The starting design is a nanobody modelled against the LexA repressor from Blautia, with residues numbered sequentially along each chain rather than by an antibody scheme.

Target: MKTEPTKRQMDVYNFIVAYITKNMYSPSVRDICKAIGINSTSAVWVHLEALKRWGLIDYQPAQTRSIVLKGYKLVKE

Starting design: QVQLVESGGGLVQAGGSLKVSCAASGRTFSTATMAWFRQAPGKEREFVSGINRDRIKLYADSVKGRFTISRDNTKNTVSLQMDSLKPEDTAVYYCAADTRSDGTVTPTEPWDYWGQGTQVTVSS

A model of the two together, with the target as the first chain:
Amino acid sequence: MKTEPTKRQMDVYNFIVAYITKNMYSPSVRDICKAIGINSTSAVWVHLEALKRWGLIDYQPAQTRSIVLKGYKLVKE
Amino acid sequence: QVQLVESGGGLVQAGGSLKVSCAASGRTFSTATMAWFRQAPGKEREFVSGINRDRIKLYADSVKGRFTISRDNTKNTVSLQMDSLKPEDTAVYYCAADTRSDGTVTPTEPWDYWGQGTQVTVSS
């Protein structure tokens, strides 16, 4: 039983938060691959599913750029 | 160097409103990402709201719709208007700055500058 996300999972999460708060839209899986230095989209999907189980994000697997942050609301004025 | 000084804290009844402000000194204020965190007794510090140089705002769900963050780059201030206050909003509110970011708001990453805090107390 794990009590917190792994270091690698948090690196992915922090990139997702940074990307969304800068751009106002979700990164793609390829954006995550490039930023984190992960050569496999399958590995990124595993991390995304783990982050979803932690309640940090949600996403639609069949939809590109569909990652949303749980627990926060983004506003642009 | 950047120095942050909070003001505007106080005692308010539940349902009331309060505005806390943060005065910043330093040459990088207009490009810095600014945020408010809070810490209640016996609890870990938590992110409340952040605002980047382009006024993209992030709110914790617990305060969204009740709190409004704003910045005034001519006065080097960031403010948090708090409406519909609840007893659970009672905390020391800290201003924070991230001068190393390129326009991100990242609640879970370290922030480089912190104020001393201002106490907000909401009575039932």

The nanobody sits across two features of the target. CDR2 runs beside the strand from Y72 to V75, pairing backbone to backbone, with nearby framework residues in support. CDR3 lies along the helix carrying the target's N14, V17, A18, T21 and K22.

All structures and outcomes here come from computation, not measurement. Each step makes substitutions in the parent, the best design so far, and is compared with it.

## Step 1: R53K + T106N

The binder's R53, in CDR2, has no steady target contact, while T106, in CDR3, rests on the target's V17 and A18. Together, the substitutions yield a binder predicted to be tighter, which becomes the parent.

K53 stays off the target and N106 keeps only V17. Elsewhere, the binder's A60 meets Y72, and D102 gains a backbone hydrogen bond with K22. These indirect gains may help, but neither substitution can take the credit alone.

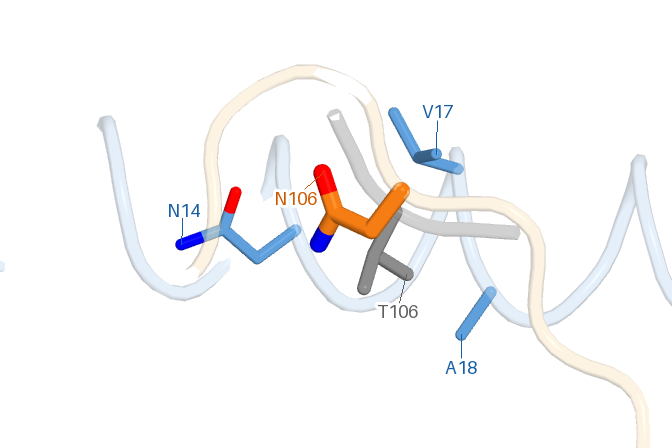
T106N beside the target's N14, V17 and A18, with the old side chain gray, the new one orange and target residues blue. Throughout, dashed lines are the polar contacts of just the one model drawn; some don't hold up in repeat predictions, and the text doesn't count them.

## Step 2: L58V + N106D

L58, in CDR2, nestles against the target's Y72 and L74, and N106 touches V17. With this pair, the predicted interaction is badly undermined.

The complex has no reliable placement. Valine may be too short to reach the strand, or aspartate may bring an unwelcome charge to V17.

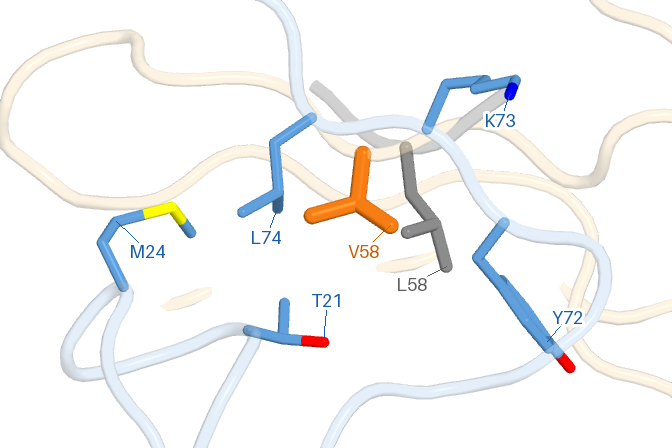
L58V with the target's T21, Y72 and L74.

## Step 3: V105Y

V105, in CDR3, leans on the target's T21 and makes a backbone hydrogen bond with it. The computed verdict on tyrosine here is strongly unfavorable.

Y105 instead meets F15 and Y19 and hydrogen-bonds to N23, while the binder loses contacts with V75, V17 and N14. The ring probably cannot fit where valine sat.

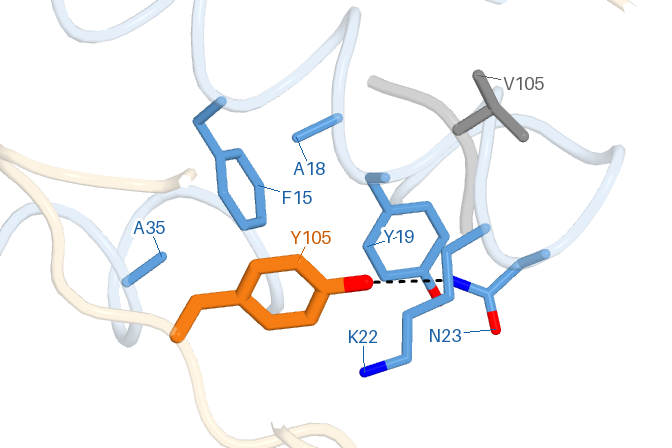
V105Y near the target's F15, Y19 and N23, with the old binder laid onto the new pose.

## Step 4: L58N

This substitution alone replaces the leucine lying against the target's Y72 and L74. The change is predicted to hurt binding severely.

No dependable pose emerges. Asparagine is close to leucine in size but polar, which suggests that this patch needs a hydrophobic partner.

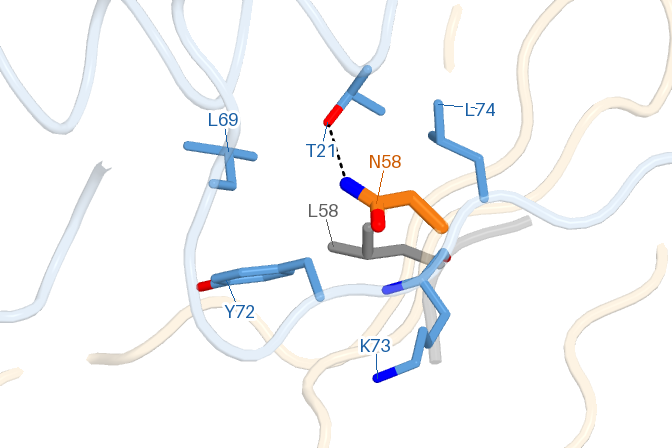
L58N with the target's Y72, K73 and L74.

## Step 5: L58Y + T104W

Aromatic rings replace L58, against the target's Y72 and L74, and CDR3's T104, against A18. For predicted binding, the pair is very harmful.

The binder's position becomes uncertain. Either ring could crowd a site that held a smaller side chain.

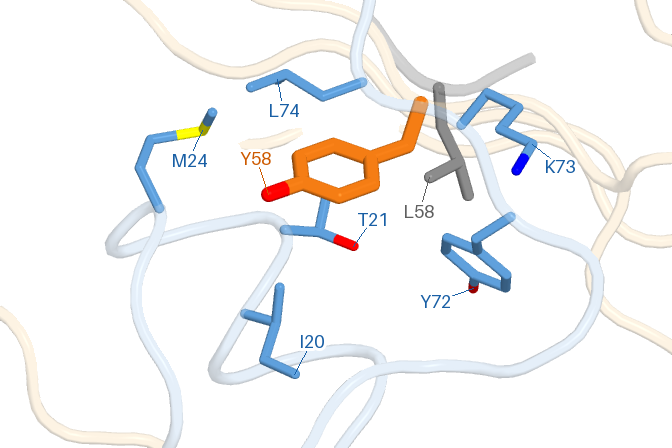
L58Y among the target's T21, M24, Y72 and L74.

## Step 6: K57W + V105L

K57, in CDR2, touches the target's V75, pairs with its backbone and forms a salt bridge with E77. V105 holds T21. This variant is dropped, as it is expected to bind far worse.

There is no trustworthy pose to inspect. Tryptophan's bulk or leucine's different branching could be responsible.

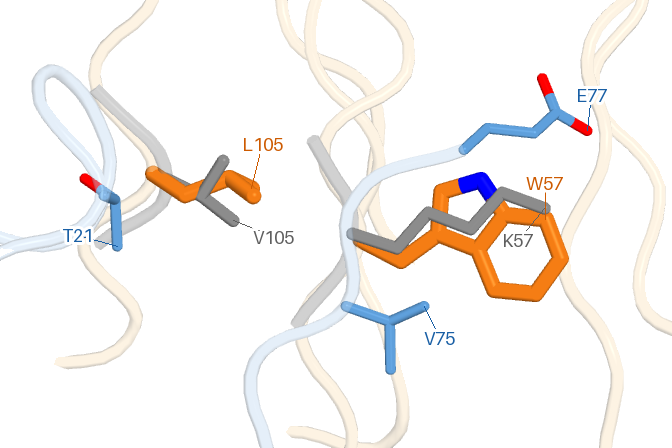
K57W + V105L with the target's T21, V75 and E77.

## Step 7: V105I

The valine against the target's T21 grows by one carbon. This yields a tighter binder in the prediction, and it becomes the parent.

I105 keeps both the contact and the backbone hydrogen bond with T21, although the A60 contact and D102 hydrogen bond from step 1 disappear. Isoleucine branches at the beta carbon, like valine, so it plausibly preserves the loop's shape while filling a little more space.

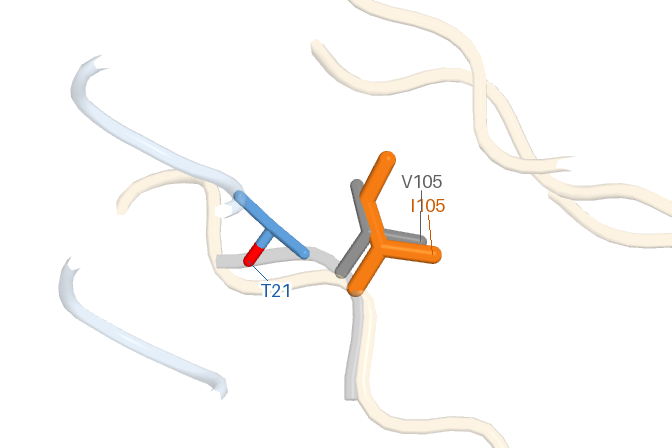
V105I beside the target's T21.

## Step 8: L58H + Y59D

L58 covers the target's Y72 and L74. Its CDR2 neighbor Y59 pairs with the backbone of K73 and lies against V75. With both replaced, the modelled interaction is greatly weakened.

The binder adopts a different pose, with H58 against I20 and M24 and D59 lacking a steady partner. Polar side chains probably suit the strand's hydrophobic surface poorly.

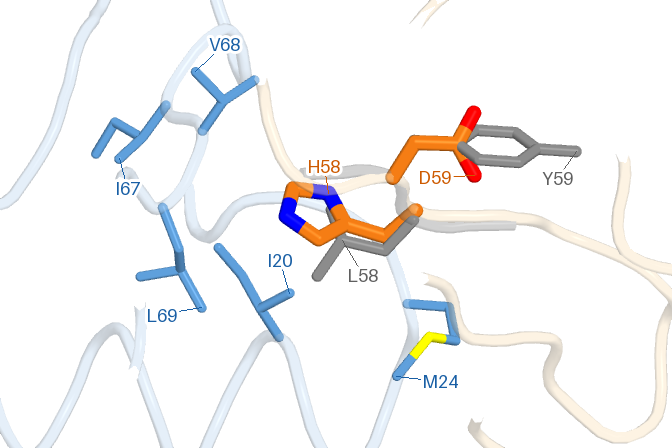
L58H + Y59D near the target's I20 and M24, with the old binder laid onto the new pose.

## Step 9: Y59L + N106M

Y59 engages the target's K73 and V75, and in this parent N106 touches V17 and hydrogen-bonds to N14. The computed call is neutral, so the parent stays.

L59 preserves tyrosine's contacts, suggesting that the ring is not essential. M106 gives up the hydrogen bond but spreads over N14, V17 and A18, possibly an even trade.

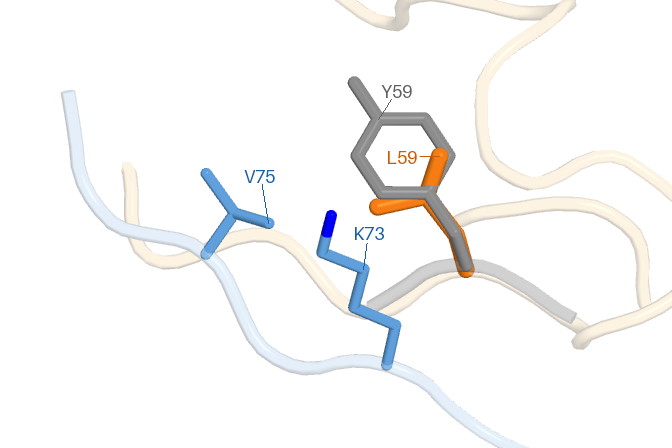
Y59L with the target's K73 and V75.

## Step 10: N52G

N52, in CDR2, hydrogen-bonds to the backbone of the target's T21. The change to glycine hurts predicted binding.

G52 has no steady contact, and gains elsewhere with E77, K22 and N14 do not compensate. The missing hydrogen bond is a likely cause, and glycine may also loosen the loop.

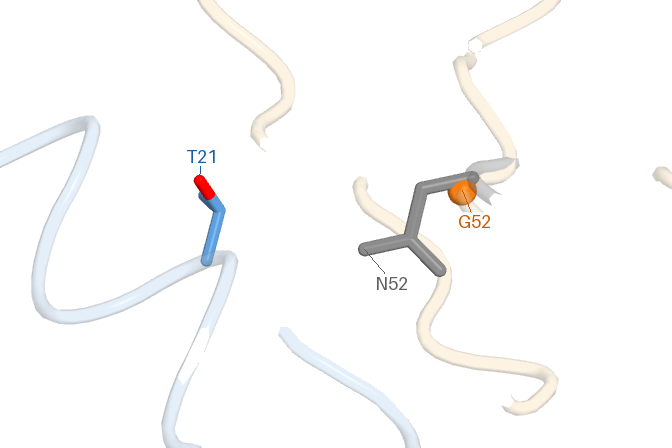
N52G beside the target's T21.

## Step 11: D102A + G103V

In CDR3, D102 forms a salt bridge with the target's K22, while G103 only grazes T21 and K22. For binding, the pair is predicted to be harmful.

A102 loses touch with the target, whereas V103 meets K22 and gains a backbone hydrogen bond with T21. The cost could lie in the lost charge pair or in restricting a flexible glycine position.

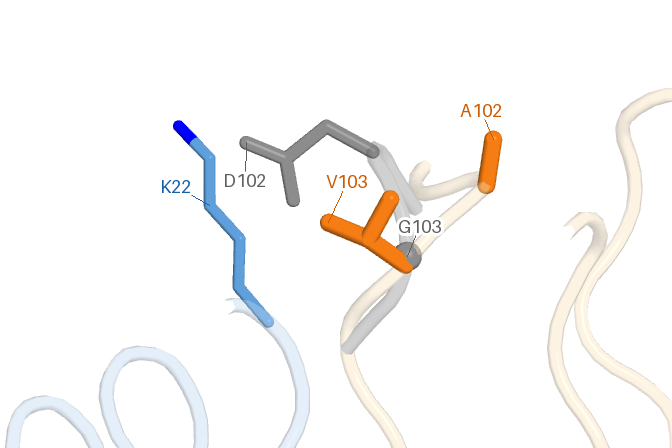
D102A + G103V beside the target's K22.

## Step 12: K57L

K57 contributes backbone pairing and contact with the target's V75, plus the salt bridge to E77. The leucine variant brings no predicted gain or loss and is not kept.

L57 retains the V75 interactions and touches E77. The binder's R55 now bonds to E77 through both backbone and salt bridge, which may make up for the missing lysine.

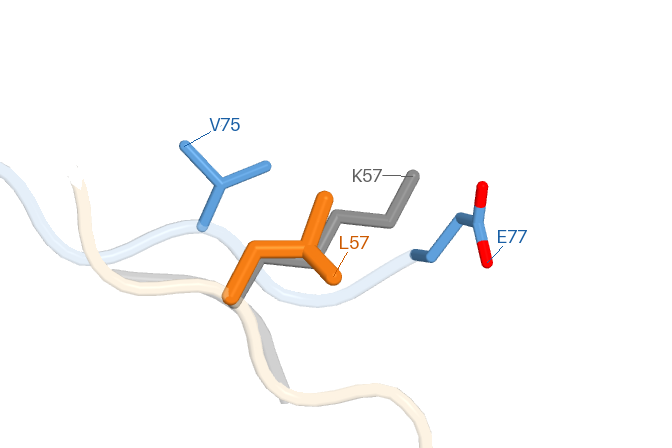
K57L with the target's V75 and E77.

## Step 13: Y59W

A larger ring replaces the tyrosine that engages the target's K73 and V75. The result is a binder expected to be much looser.

W59 keeps the same interactions, and A60 gains contact with Y72, so the contacts do not explain the drop. Since leucine was tolerated in step 9, excess bulk is one possibility.

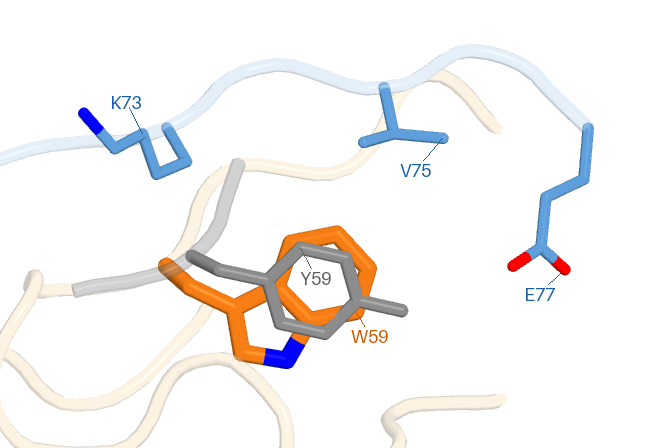
Y59W with the target's K73, V75 and E77.

## Step 14: I56L + G103V

I56, in CDR2, sits among the target's T21, M24, L74 and K76, and G103 brushes T21 and K22. The pair sharply undermines the computed interaction.

L56 keeps the same neighbors and V103 meets K22. However, the binder's N52 and I105 lose their hydrogen bond and side-chain contact with T21, respectively, and D102 loses its salt bridge. Either substitution might nudge the loops off the helix.

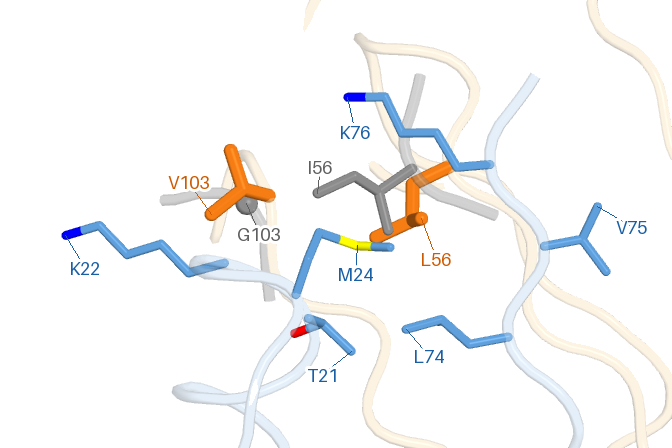
I56L + G103V with the target's T21, K22, M24, L74 and K76.

## Step 15: T104A + N106T

T104 rests on the target's A18, while N106 touches V17 and hydrogen-bonds to N14. The predicted effect is favorable, and this design becomes the parent.

A104 reaches both A18 and K22, and the restored T106 covers V17 and A18. The binder's T108 now hydrogen-bonds to N14, though D102's salt bridge is lost. A smaller residue at 104 may let CDR3 settle closer to the helix, but the two effects are not separated.

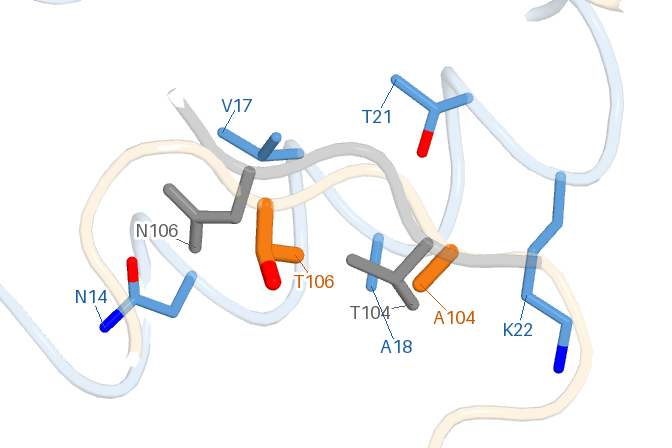
T104A + N106T along the target's N14, V17, A18 and K22.

## Step 16: L58M + P107A

L58 now touches the target's T21 as well as Y72 and L74, and CDR3's P107 lies against Y72. The change is predicted to hurt binding badly.

M58 and A107 both keep Y72, and M58 keeps L74, but it loses T21. Other binder contacts with L74, K22 and A18 also go. Both replacements are more flexible, which may make the fit less precise.

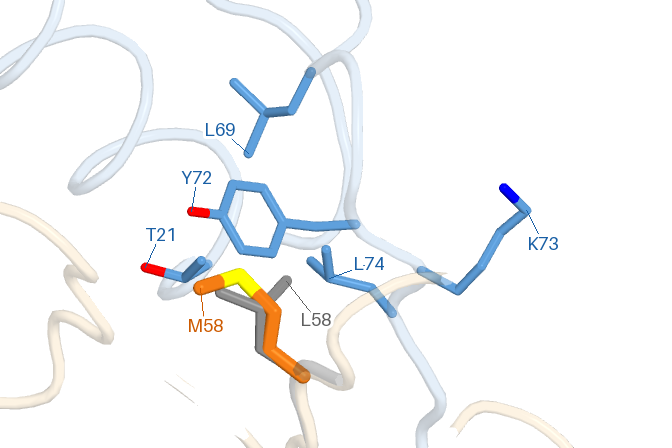
L58M with the target's T21, Y72 and L74.

## Step 17: A104I

A104 fits against the target's A18 and K22. For modelled binding, isoleucine here is very harmful.

I104 retains only A18, and the binder's N52, I56 and L58 all lose their hold on T21. The larger side chain probably props the binder away from the helix, consistent with the results for alanine and tryptophan.

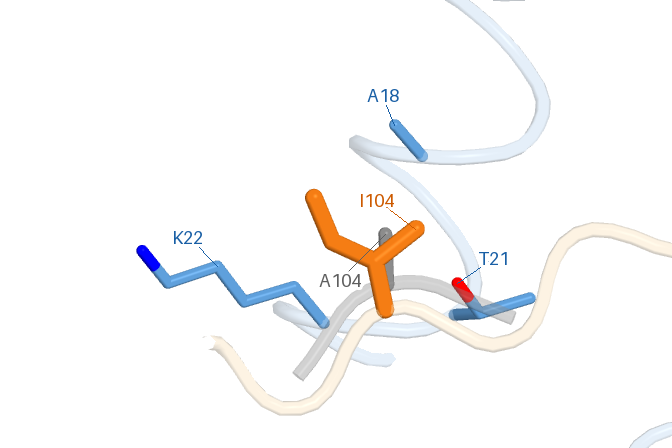
A104I with the target's A18, T21 and K22.

## Step 18: I56L + P107M

I56 contacts the target's T21, M24, L74 and K76, and P107 contacts Y72. This variant is dropped, with far weaker binding predicted.

L56 keeps its neighbors and M107 extends to Y13 and V17, yet N52 and L58 let go of T21, and A104 of K22. N52's hydrogen bond also vanished in step 14, casting suspicion on I56L, though losing proline's rigidity could matter too.

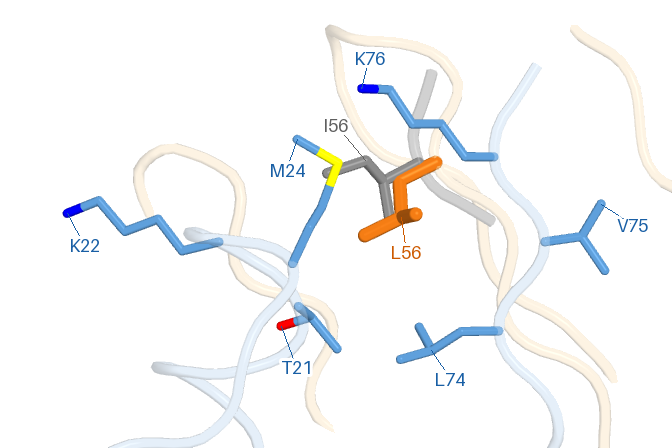
I56L among the target's T21, M24, L74 and K76.

## Step 19: S101T

S101, in CDR3, makes only glancing contact with the target's K22. Threonine yields a binder predicted to be equivalent to the parent, which stays.

T101 has no steady contact, so the position seems peripheral. The binder's D61 loses a salt bridge with K73, and T106 its contact with V17, at no evident cost.

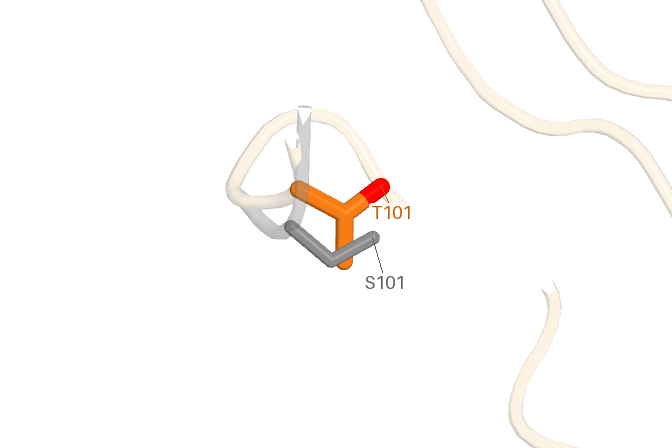
S101T, with no target residue close enough to be drawn.

## The final design

The best design comes from step 15. It carries R53K + T104A + V105I relative to the start and is predicted to bind far better, with a confidently modelled interface.

Final design: QVQLVESGGGLVQAGGSLKVSCAASGRTFSTATMAWFRQAPGKEREFVSGINKDRIKLYADSVKGRFTISRDNTKNTVSLQMDSLKPEDTAVYYCAADTRSDGAITPTEPWDYWGQGTQVTVSS

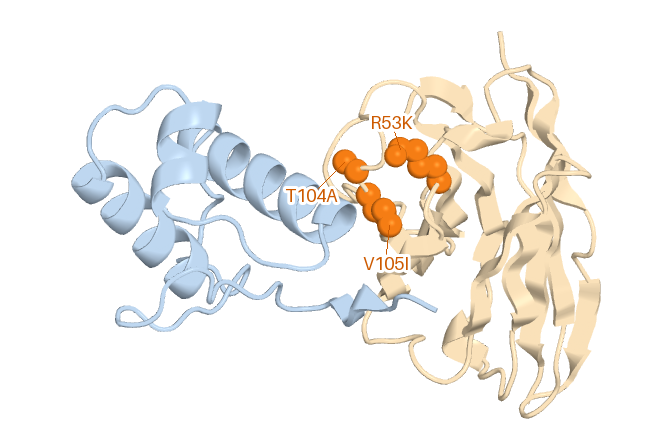
The final complex, with the target pale blue, the binder pale orange and side chains that differ from the start as orange spheres.

## What this target wants

Along the target's strand, the predictions favor backbone pairing from binder positions 57, 59 and 61, backed by well-fitted hydrophobic side chains. Keep leucine at 58 against Y72 and L74: every variant replacing it fared far worse, although only asparagine was tested alone. Position 57 tolerates leucine, and so does 59 in a paired change, but tryptophan at 59 is disfavored.

On the helix, the target's T21 is the hub, held by the binder's N52, I56, L58 and I105. The predictions favor asparagine's hydrogen bond at 52, isoleucine at 105 and a small residue such as alanine at 104. Position 106 accepts some variety, and the salt bridges from 57 and 102 appear dispensable. I56, G103 and P107 are safest left alone, on the evidence of paired substitutions only.

Avoid a polar residue at 58, bulk at 104 and an aromatic ring at 105. New contacts elsewhere are unlikely to pay for loosening the grip on T21.